Nanobody replacements against ribosomal protein bS20

The target is small ribosomal subunit protein bS20 from Candidatus Dojkabacteria: MANTTSAKKAVRVSERRRSVNTRVSNSFKQARKAVTDAISAGDVKTAKSSLPKAYSQIDMAAKKGVIHKNTASRYKSRLSAKVKSAEATA

The starting binder is this nanobody, numbered sequentially along its chain: EVKLVESGGGLVQPGGSLRLSCAASGSNVKIARMGWYRQTPGKQRDLVADIRYSGKTNYGDSVKGRFTISRDNTKNTVYLQMNSLKPEDTAVYYCYGRTFFGDDYWGQGTQVTVSS

Modelled complex:
């Protein structure tokens, strides 16, 4: 008779990974939104000060495999360029 | 999406004055730079004046001392006070806006005619 202990462990591990991935995904999306919302409001200072946290959360998302490393690089580059453009236009 | 709505154009005698207004409406996006360009038939659009969110101004050489640009950031509205108008100022005047994201928007244009 097959042992179901390995199947129960696999379900618990899968559920924890989904929970972590959802939290990591939401965290980096919120951090990016904080930067872009500040830009929309013309608050360049807040946009600049929010950028390090957005980088950290994007890098964490890549570390956890939520996004590919190339995607993380593109998100950081685009976000930095938006802040730079807003700063220059102010 | 941002929409620019111009008003205040028309016909005026040389030496007269006009005041143009342009209101930005749409989303909550703030407009970093607002201003005015003008175009006569067969020529490209020329900068008349622009004003940054900070209040810093920039004027075309032909209008310095005669035109004054200002803005009200709470209304997302730019104003152009045009004094000592000359026949050479006859053109279609276009409102221009650039968001902090770098997106450009143009109004439909308003005709200013200085009769000679």
């Amino acid at each position: 008779m097959a042992n179901t202990t390995s199947a129960k462990k696999a379900v618990r591990v899968s559920e924890r990974r989904r929970s972590v991935n959802t939290r990591v995904s939401n965290s980096f999306k919120q951090a990016r939104k904080a930067v872009t919302d500040a830009i929309s409001a013309g608050d360049v200072k807040t946009a600049k000060s929010s950028l390090p946290k957005a980088y950290s959360q994007i890098d964490m998302a890549a570390k956890k495999g939520v996004i590919h490393k190339n995607t993380a690089s593109r998100y950081k580059s685009r976000l930095s360029a938006k802040v730079k453009s807003a700063e220059a236009t102010a | 999406e941002v929409k620019l709505v111009e008003s205040g154009g028309g016909l005026v005698q040389p030496g007269g004055s006009l005041r143009l207004s342009c209101a930005a409406s749409g989303s909550n996006v703030k407009i970093a730079r607002m201003g005015w360009y003008r175009q006569t038939p067969g020529k490209q659009r020329d900068l008349v004046a622009d004003i940054r969110y900070s209040g810093k101004t920039n004027y075309g050489d032909s209008v310095k001392g005669r035109f004054t640009i200002s803005r009200d950031n709470t209304k997302n509205t730019v104003y152009l006070q045009m004094n000592s108008l000359k026949p050479e100022d006859t053109a279609v005047y276009y409102c221009y806006g650039r968001t902090f994201f770098g997106d450009d928007y143009w109004g439909q244009g308003t005709q200013v005619t200085v009769s000679s």

Every structure and outcome here is a computed prediction, and nothing has been measured in a laboratory.

1. Q: What does A32L+R52L do to the starting nanobody? A: It is predicted to impair binding. The binder's A32, in CDR1, rests against target T89, while its R52, in CDR2, hydrogen-bonds to the backbone of target A88 and T89 and touches A90. Leucine is bulkier than alanine and cannot make arginine's side-chain hydrogen bonds, so either replacement could be responsible. The mutant has no reliable placement on the target, and the starting design is kept.

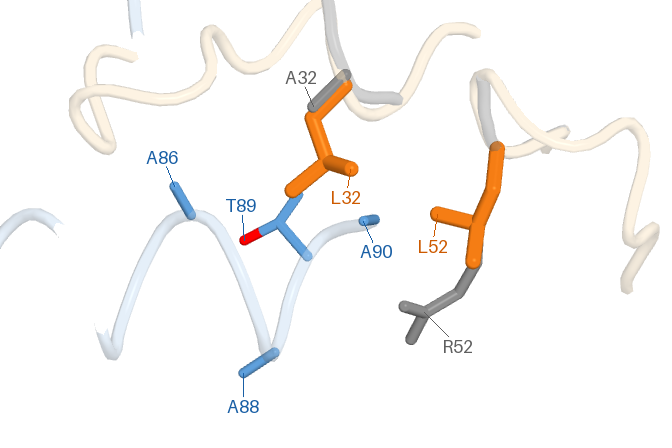
A32L+R52L is laid onto the earlier design's pose near target A88, T89 and A90, with old side chains gray, new ones orange and target residues blue. Dashes in these pictures mark polar contacts in a single prediction; the text goes by what most predictions agree on, which may be fewer bonds.

2. Q: How does F100Y+F101Y fare in CDR3? A: The mutant ranks worse than the starting design. Binder F100 lies against target I39, G42, V44, A86 and A90, and binder F101 against target T36, I39, S40 and K82. Each tyrosine adds a hydroxyl, which can be costly if buried without a partner. The mutant's position is too uncertain to show whether that happens at either ring.

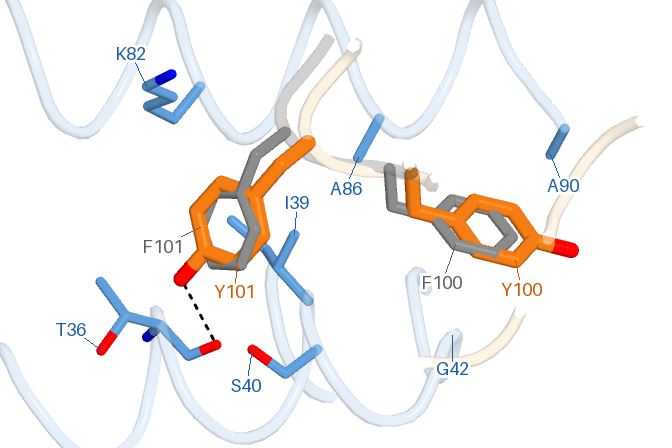
F100Y+F101Y is shown with target T36, I39, S40, G42, K82, A86 and A90.

3. Q: What comes of F100Y+G102T? A: It is predicted to improve binding greatly and becomes the best design so far. Binder Y100 keeps the contacts with target I39, G42, V44 and A90, though not A86. Binder T102 reaches target S85, where glycine made no consistent contact. Nearby, the binder's R33 takes over from R52 in hydrogen-bonding to the backbone of target A88 and T89, and it replaces A32 against T89. The gain may come from added surface, a stiffer CDR3 or this rearrangement, and neither replacement can be credited alone. Since Y100 is tolerated here, F101Y is the likelier problem in mutant 2.

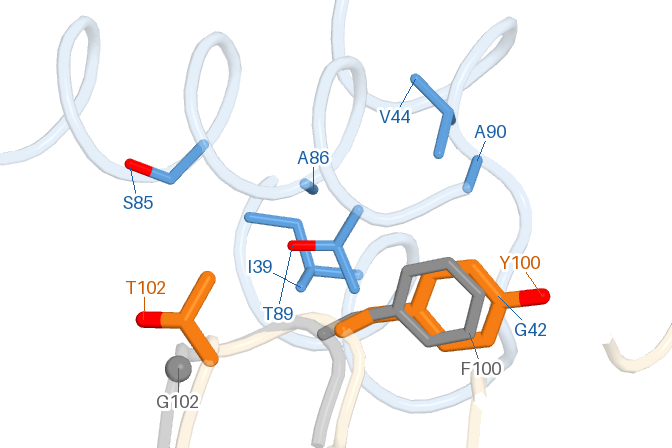
F100Y+G102T is shown with target I39, G42, V44, S85, T89 and A90.

4. Q: With Y100 and T102 in place, what is the effect of F101H? A: It is predicted to be beneficial, and H101 is carried forward. Like phenylalanine, the binder's histidine sits against target T36, I39 and S40. It also hydrogen-bonds to the backbone of T36 and S40 and to the S40 side chain. A flat ring with polar nitrogens seems well suited to this stretch of target helix, where isoleucine is flanked by hydroxyl-bearing residues.

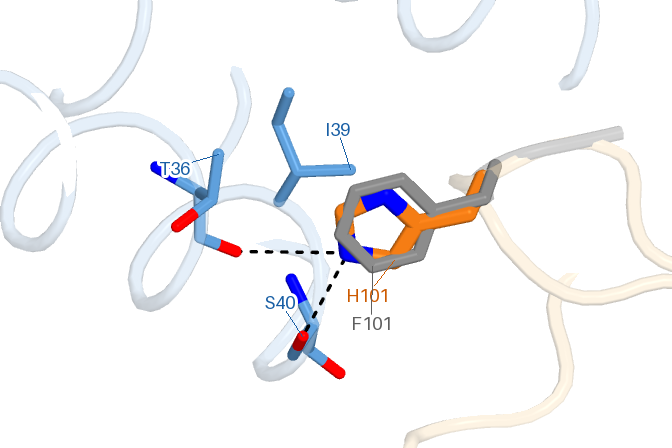
F101H is shown beside target T36, I39 and S40.

5. Q: Where does K30L+H101V rank? A: Far worse than the best design so far. In CDR1, binder K30 makes a backbone-to-backbone hydrogen bond with target S40, hydrogen-bonds to the backbone of A41 and leans on that residue. Leucine removes its charge, while valine at binder position 101 removes both the ring and the nitrogens facing target T36 and S40. Either loss could matter, and no dependable complex emerges to separate them.

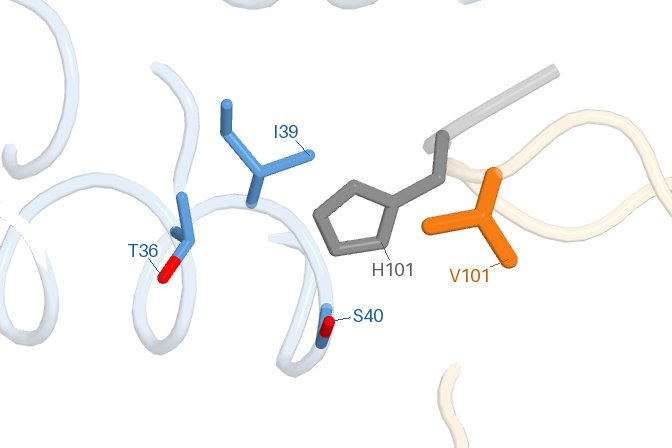
The H101V replacement is shown with target T36, I39 and S40.

6. Q: What about K30N on its own? A: This mutant ranks worse, so K30 stays. The binder's asparagine keeps the same hydrogen bonds to the backbone of target S40 and A41 and still touches A41. The contacts therefore do not explain the drop, although lysine's length or charge may contribute.

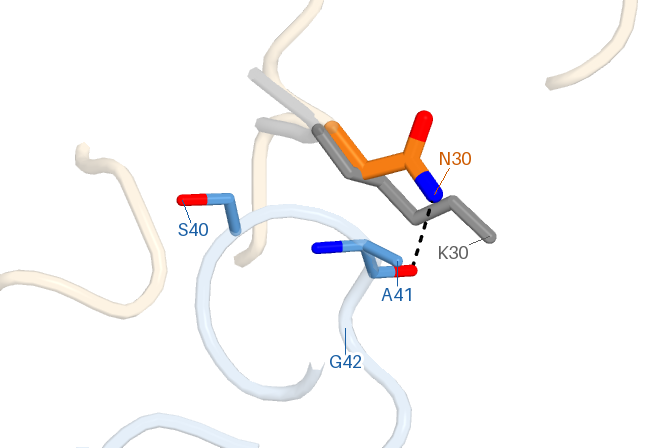
K30N is shown next to target S40, A41 and G42.

7. Q: How does the binder respond to R33K+R98P? A: The pair is predicted to impair binding severely. Binder R33 hydrogen-bonds to the backbone of target A88 and T89, and both it and R98, in CDR3, press against T89. Lysine keeps the charge but lacks arginine's broad, flat array of hydrogen-bond donors. Proline removes a long side chain and may bend the base of the loop. The mutant cannot be placed with confidence, and either explanation remains possible.

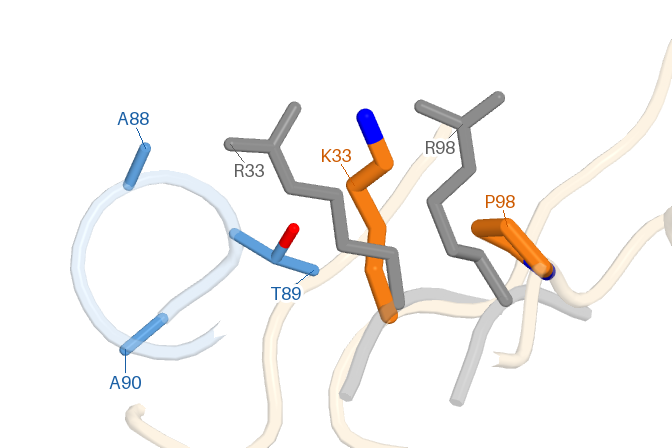
R33K+R98P is laid onto the earlier design's pose near target A88, T89 and A90.

8. Q: What happens with R33G+Y100R? A: It ranks far worse, with no convincing arrangement on the target. Glycine at binder position 33 leaves no side chain to reach the backbone of target A88 and T89. Arginine at 100 brings a charge where the tyrosine ring covered target I39, G42, V44 and A90. That largely nonpolar patch is probably a poor home for it, though its effect is not isolated.

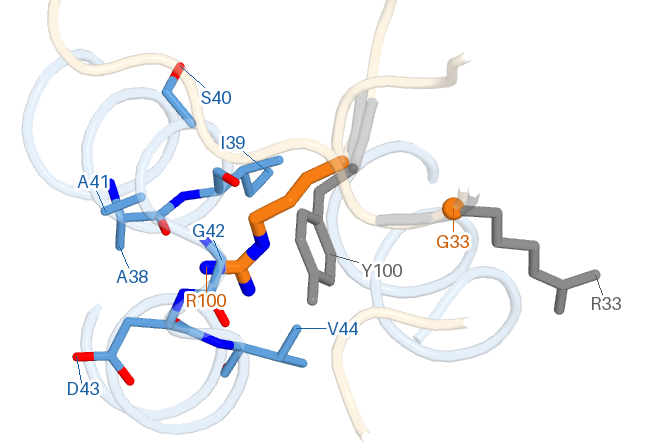
R33G+Y100R is laid onto the earlier design's pose near target I39, S40, A41, G42, D43 and V44.

9. Q: And R33S+Y100S, at the same positions? A: This is predicted to be strongly deleterious. Serine can hydrogen-bond, but at binder position 33 it is probably too short to reach the backbone of target A88 and T89. At 100 it offers a hydroxyl without the ring that covered target I39 and V44. No trustworthy pose is found, so the share of each loss is unknown.

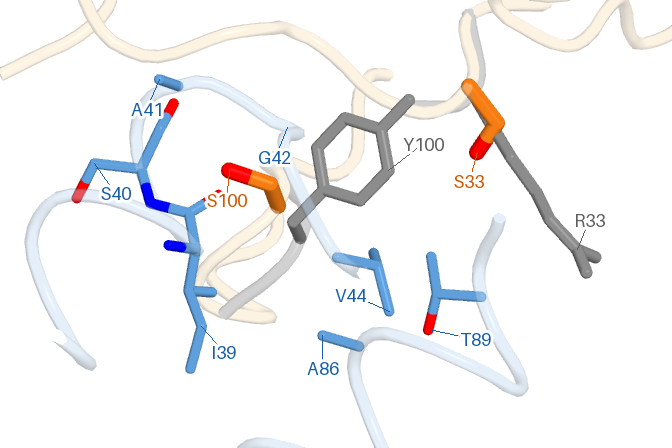
R33S+Y100S is laid onto the earlier design's pose near target I39, G42, V44, A86 and T89.

10. Q: What does the single replacement A32V do? A: It is predicted to impair binding sharply. Binder A32 only grazes target T89 in the best design so far, yet with valine the complex becomes uncertain. So faint a contact does not account for the result. A larger side chain may crowd the interface or disturb CDR1 beside R33, which would also fit the leucine in mutant 1.

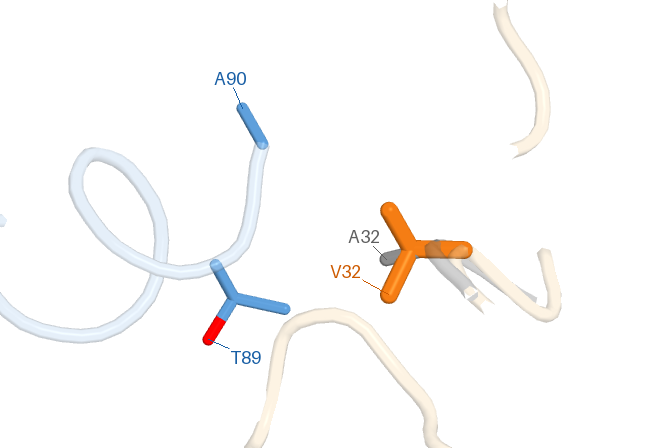
A32V is shown near target T89 and A90.

11. Q: How does R52S compare with the best design so far? A: It ranks far worse. Binder R52 hydrogen-bonds to the backbone of target A90, the last residue of the chain, whereas serine makes no lasting contact. The binder's R33 also loses its hydrogen bonds to the backbone of target A88 and T89. This suggests that R52 helps hold the target's tail where R33 can engage it.

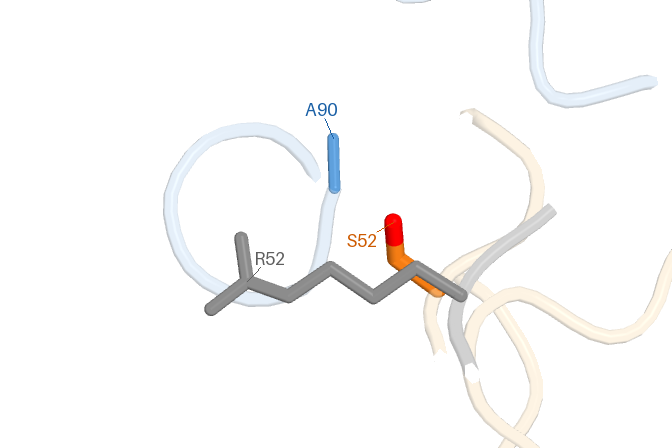
R52S is shown with target A90.

12. Q: What follows from T102D? A: The replacement is predicted to be highly deleterious. Binder T102 rests against target S85, and with aspartate no reliable binding position is found. Aspartate gives up threonine's methyl group and branched shape for a negative charge. That charge may be costly to shield from water against the target helix, or the CDR3 loop may change shape.

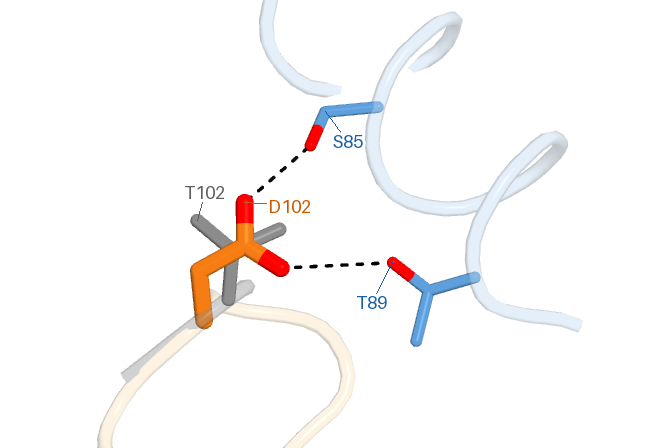
T102D is shown near target S85 and T89.

13. Q: What does V29Q do in CDR1? A: It is predicted to improve binding, and Q29 joins Y100, H101 and T102 in the best design so far. The binder's valine only brushes target S40, while glutamine makes fuller contact with it. No new hydrogen bond appears, so the benefit plausibly comes from a longer reach toward a serine already engaged by binder K30 and H101.

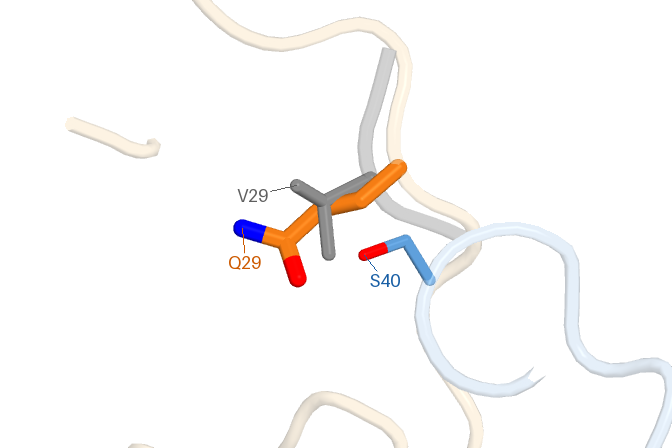
V29Q is shown beside target S40.

14. Q: How does H101N fare? A: It ranks far worse than the best design so far. The binder's asparagine keeps a hydrogen bond to the side chain of target S40. It loses histidine's bonds to the backbone of T36 and S40, along with the close fit against T36, I39 and S40. Binder Q29 also slips away from S40. A polar group without the ring appears to be insufficient here.

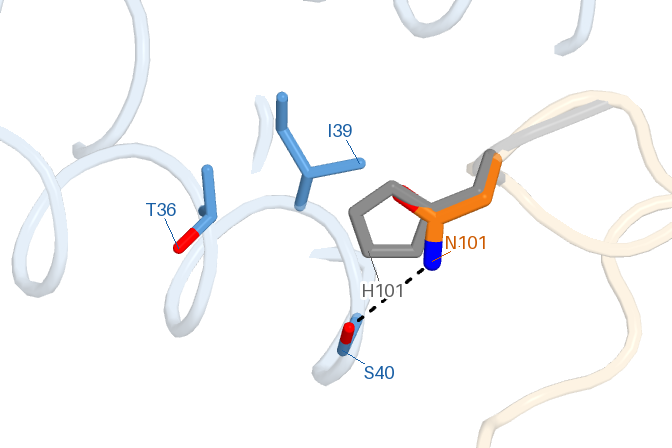
H101N is shown with target T36, I39 and S40.

15. Q: And H101L? A: Leucine is predicted to impair binding greatly. It touches only target I39 and makes none of histidine's hydrogen bonds. Binder Q29 loses target S40, and binder Y100 loses target V44. Together with the phenylalanine and asparagine results, this suggests that position 101 benefits from both a flat ring and polar atoms, and that it helps seat neighboring binder residues.

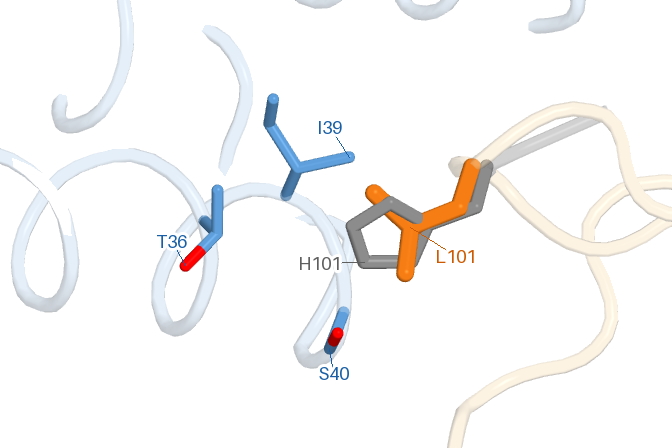
H101L is shown with target T36, I39 and S40.

16. Q: What is the result of R33F+Y100W? A: The mutant ranks far worse and has no credible pose. Phenylalanine at binder position 33 cannot supply arginine's hydrogen bonds to the backbone of target A88 and T89. Tryptophan keeps position 100 aromatic but may be too large for the patch around target I39, G42 and V44. Because R33 changes too, this says little about tryptophan alone.

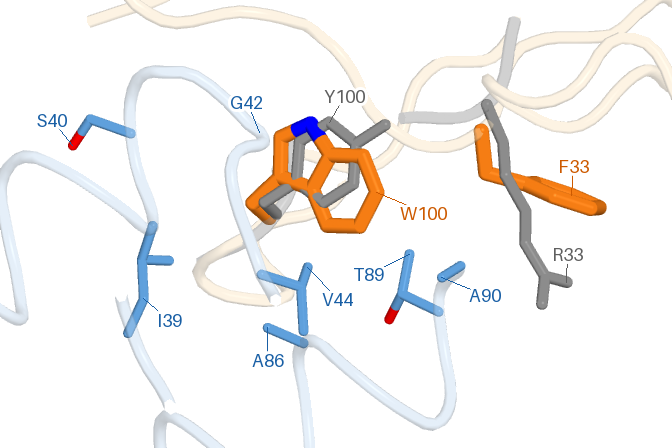
R33F+Y100W is shown with target I39, G42, V44, A86, T89 and A90.

17. Q: How does K30Y+R98L turn out? A: It is predicted to be very deleterious. Binder K30 lies against target A41 and bonds through its backbone to S40, while binder R98 touches target T89. Both long, charged side chains give way to more hydrophobic ones of different shape, which may fit poorly or unsettle their loops. The modelled complex is too doubtful to assign the loss to either.

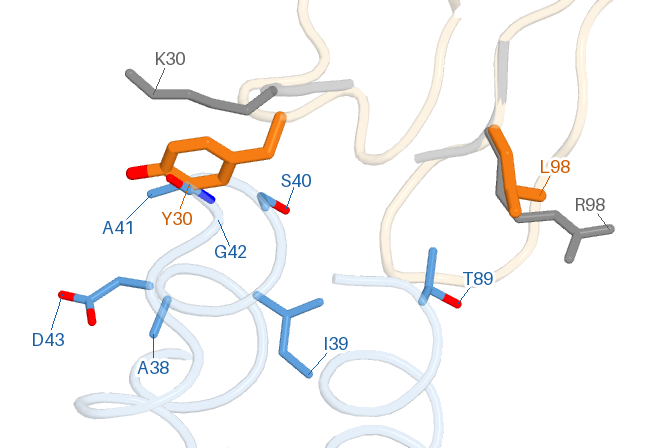
K30Y+R98L is laid onto the earlier design's pose near target S40, A41, G42, D43 and T89.

18. Q: What does the charge reversal D103K do? A: It is predicted to be neutral, and D103 is retained. Neither aspartate nor lysine at this CDR3 position makes a steady contact with the target, which probably explains why the sign of the charge matters so little.

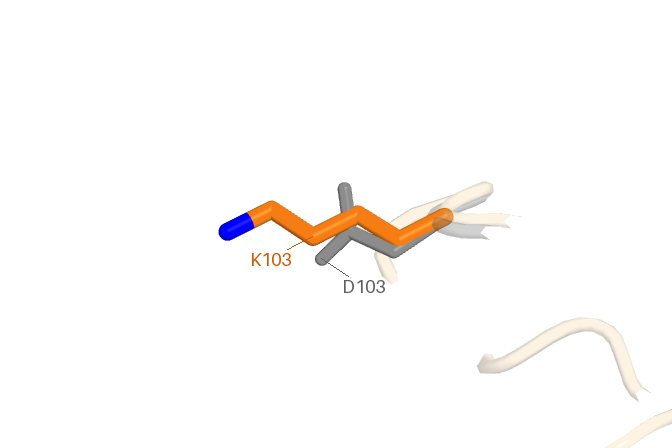
D103K is shown with no target residue close enough to draw.

19. Q: Where does R52H rank? A: Worse than the best design so far, so R52 stays. The binder's histidine trades arginine's hydrogen bond to the backbone of target A90 for one to the backbone of T89, and it touches A90. Binder Y100 also gains contact with T89. However, binder R33 loses its hold on target A88 and T89. As with serine, the cost seems to lie partly in disrupting R33, and the new contacts do not make up for it.

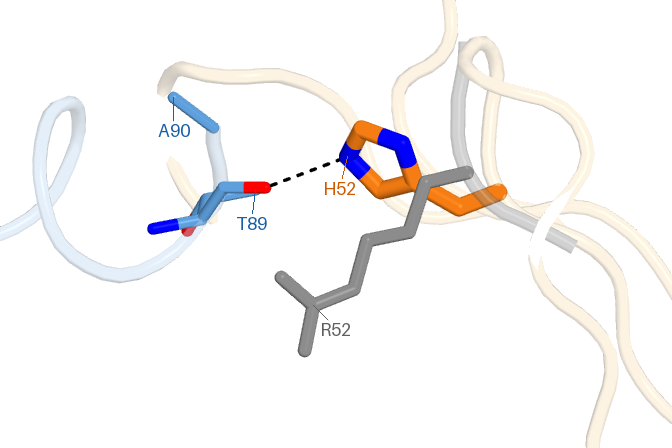
R52H is shown with target T89 and A90.

The best design overall is mutant 13, carrying V29Q+F100Y+F101H+G102T. It ranks far better than the starting nanobody, and its interface is predicted with confidence.

Its sequence is: EVKLVESGGGLVQPGGSLRLSCAASGSNQKIARMGWYRQTPGKQRDLVADIRYSGKTNYGDSVKGRFTISRDNTKNTVYLQMNSLKPEDTAVYYCYGRTYHTDDYWGQGTQVTVSS

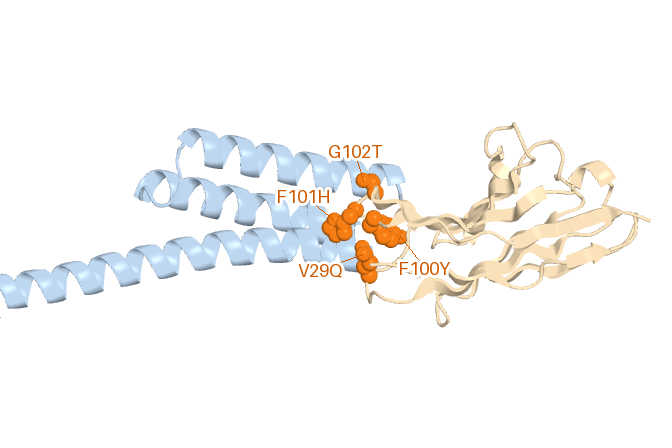
The whole final complex is shown with the target pale blue, the binder pale orange and the side chains that differ from the start as orange spheres.

The predictions favor a binder that grips both the target's helix end around T36 to S40 and its tail from S85 to A90. At the helix, they favor histidine at binder position 101, whose ring fits against target T36, I39 and S40 while forming hydrogen bonds. Glutamine at 29 and lysine at 30 complete the hold on target S40 and A41. An aromatic ring at 100, tyrosine in the best design, covers target I39, G42, V44 and A90.

At the tail, they favor arginines at binder positions 33 and 52 to hydrogen-bond to the target backbone, with R98 against target T89 and threonine at 102 against target S85. The evidence for 33, 98 and 100 is less direct, since they change only in pairs. The predictions argue against enlarging binder A32, shortening K30 or R52, placing aspartate at 102, or exchanging H101 for a side chain that offers only polarity or only hydrophobic bulk.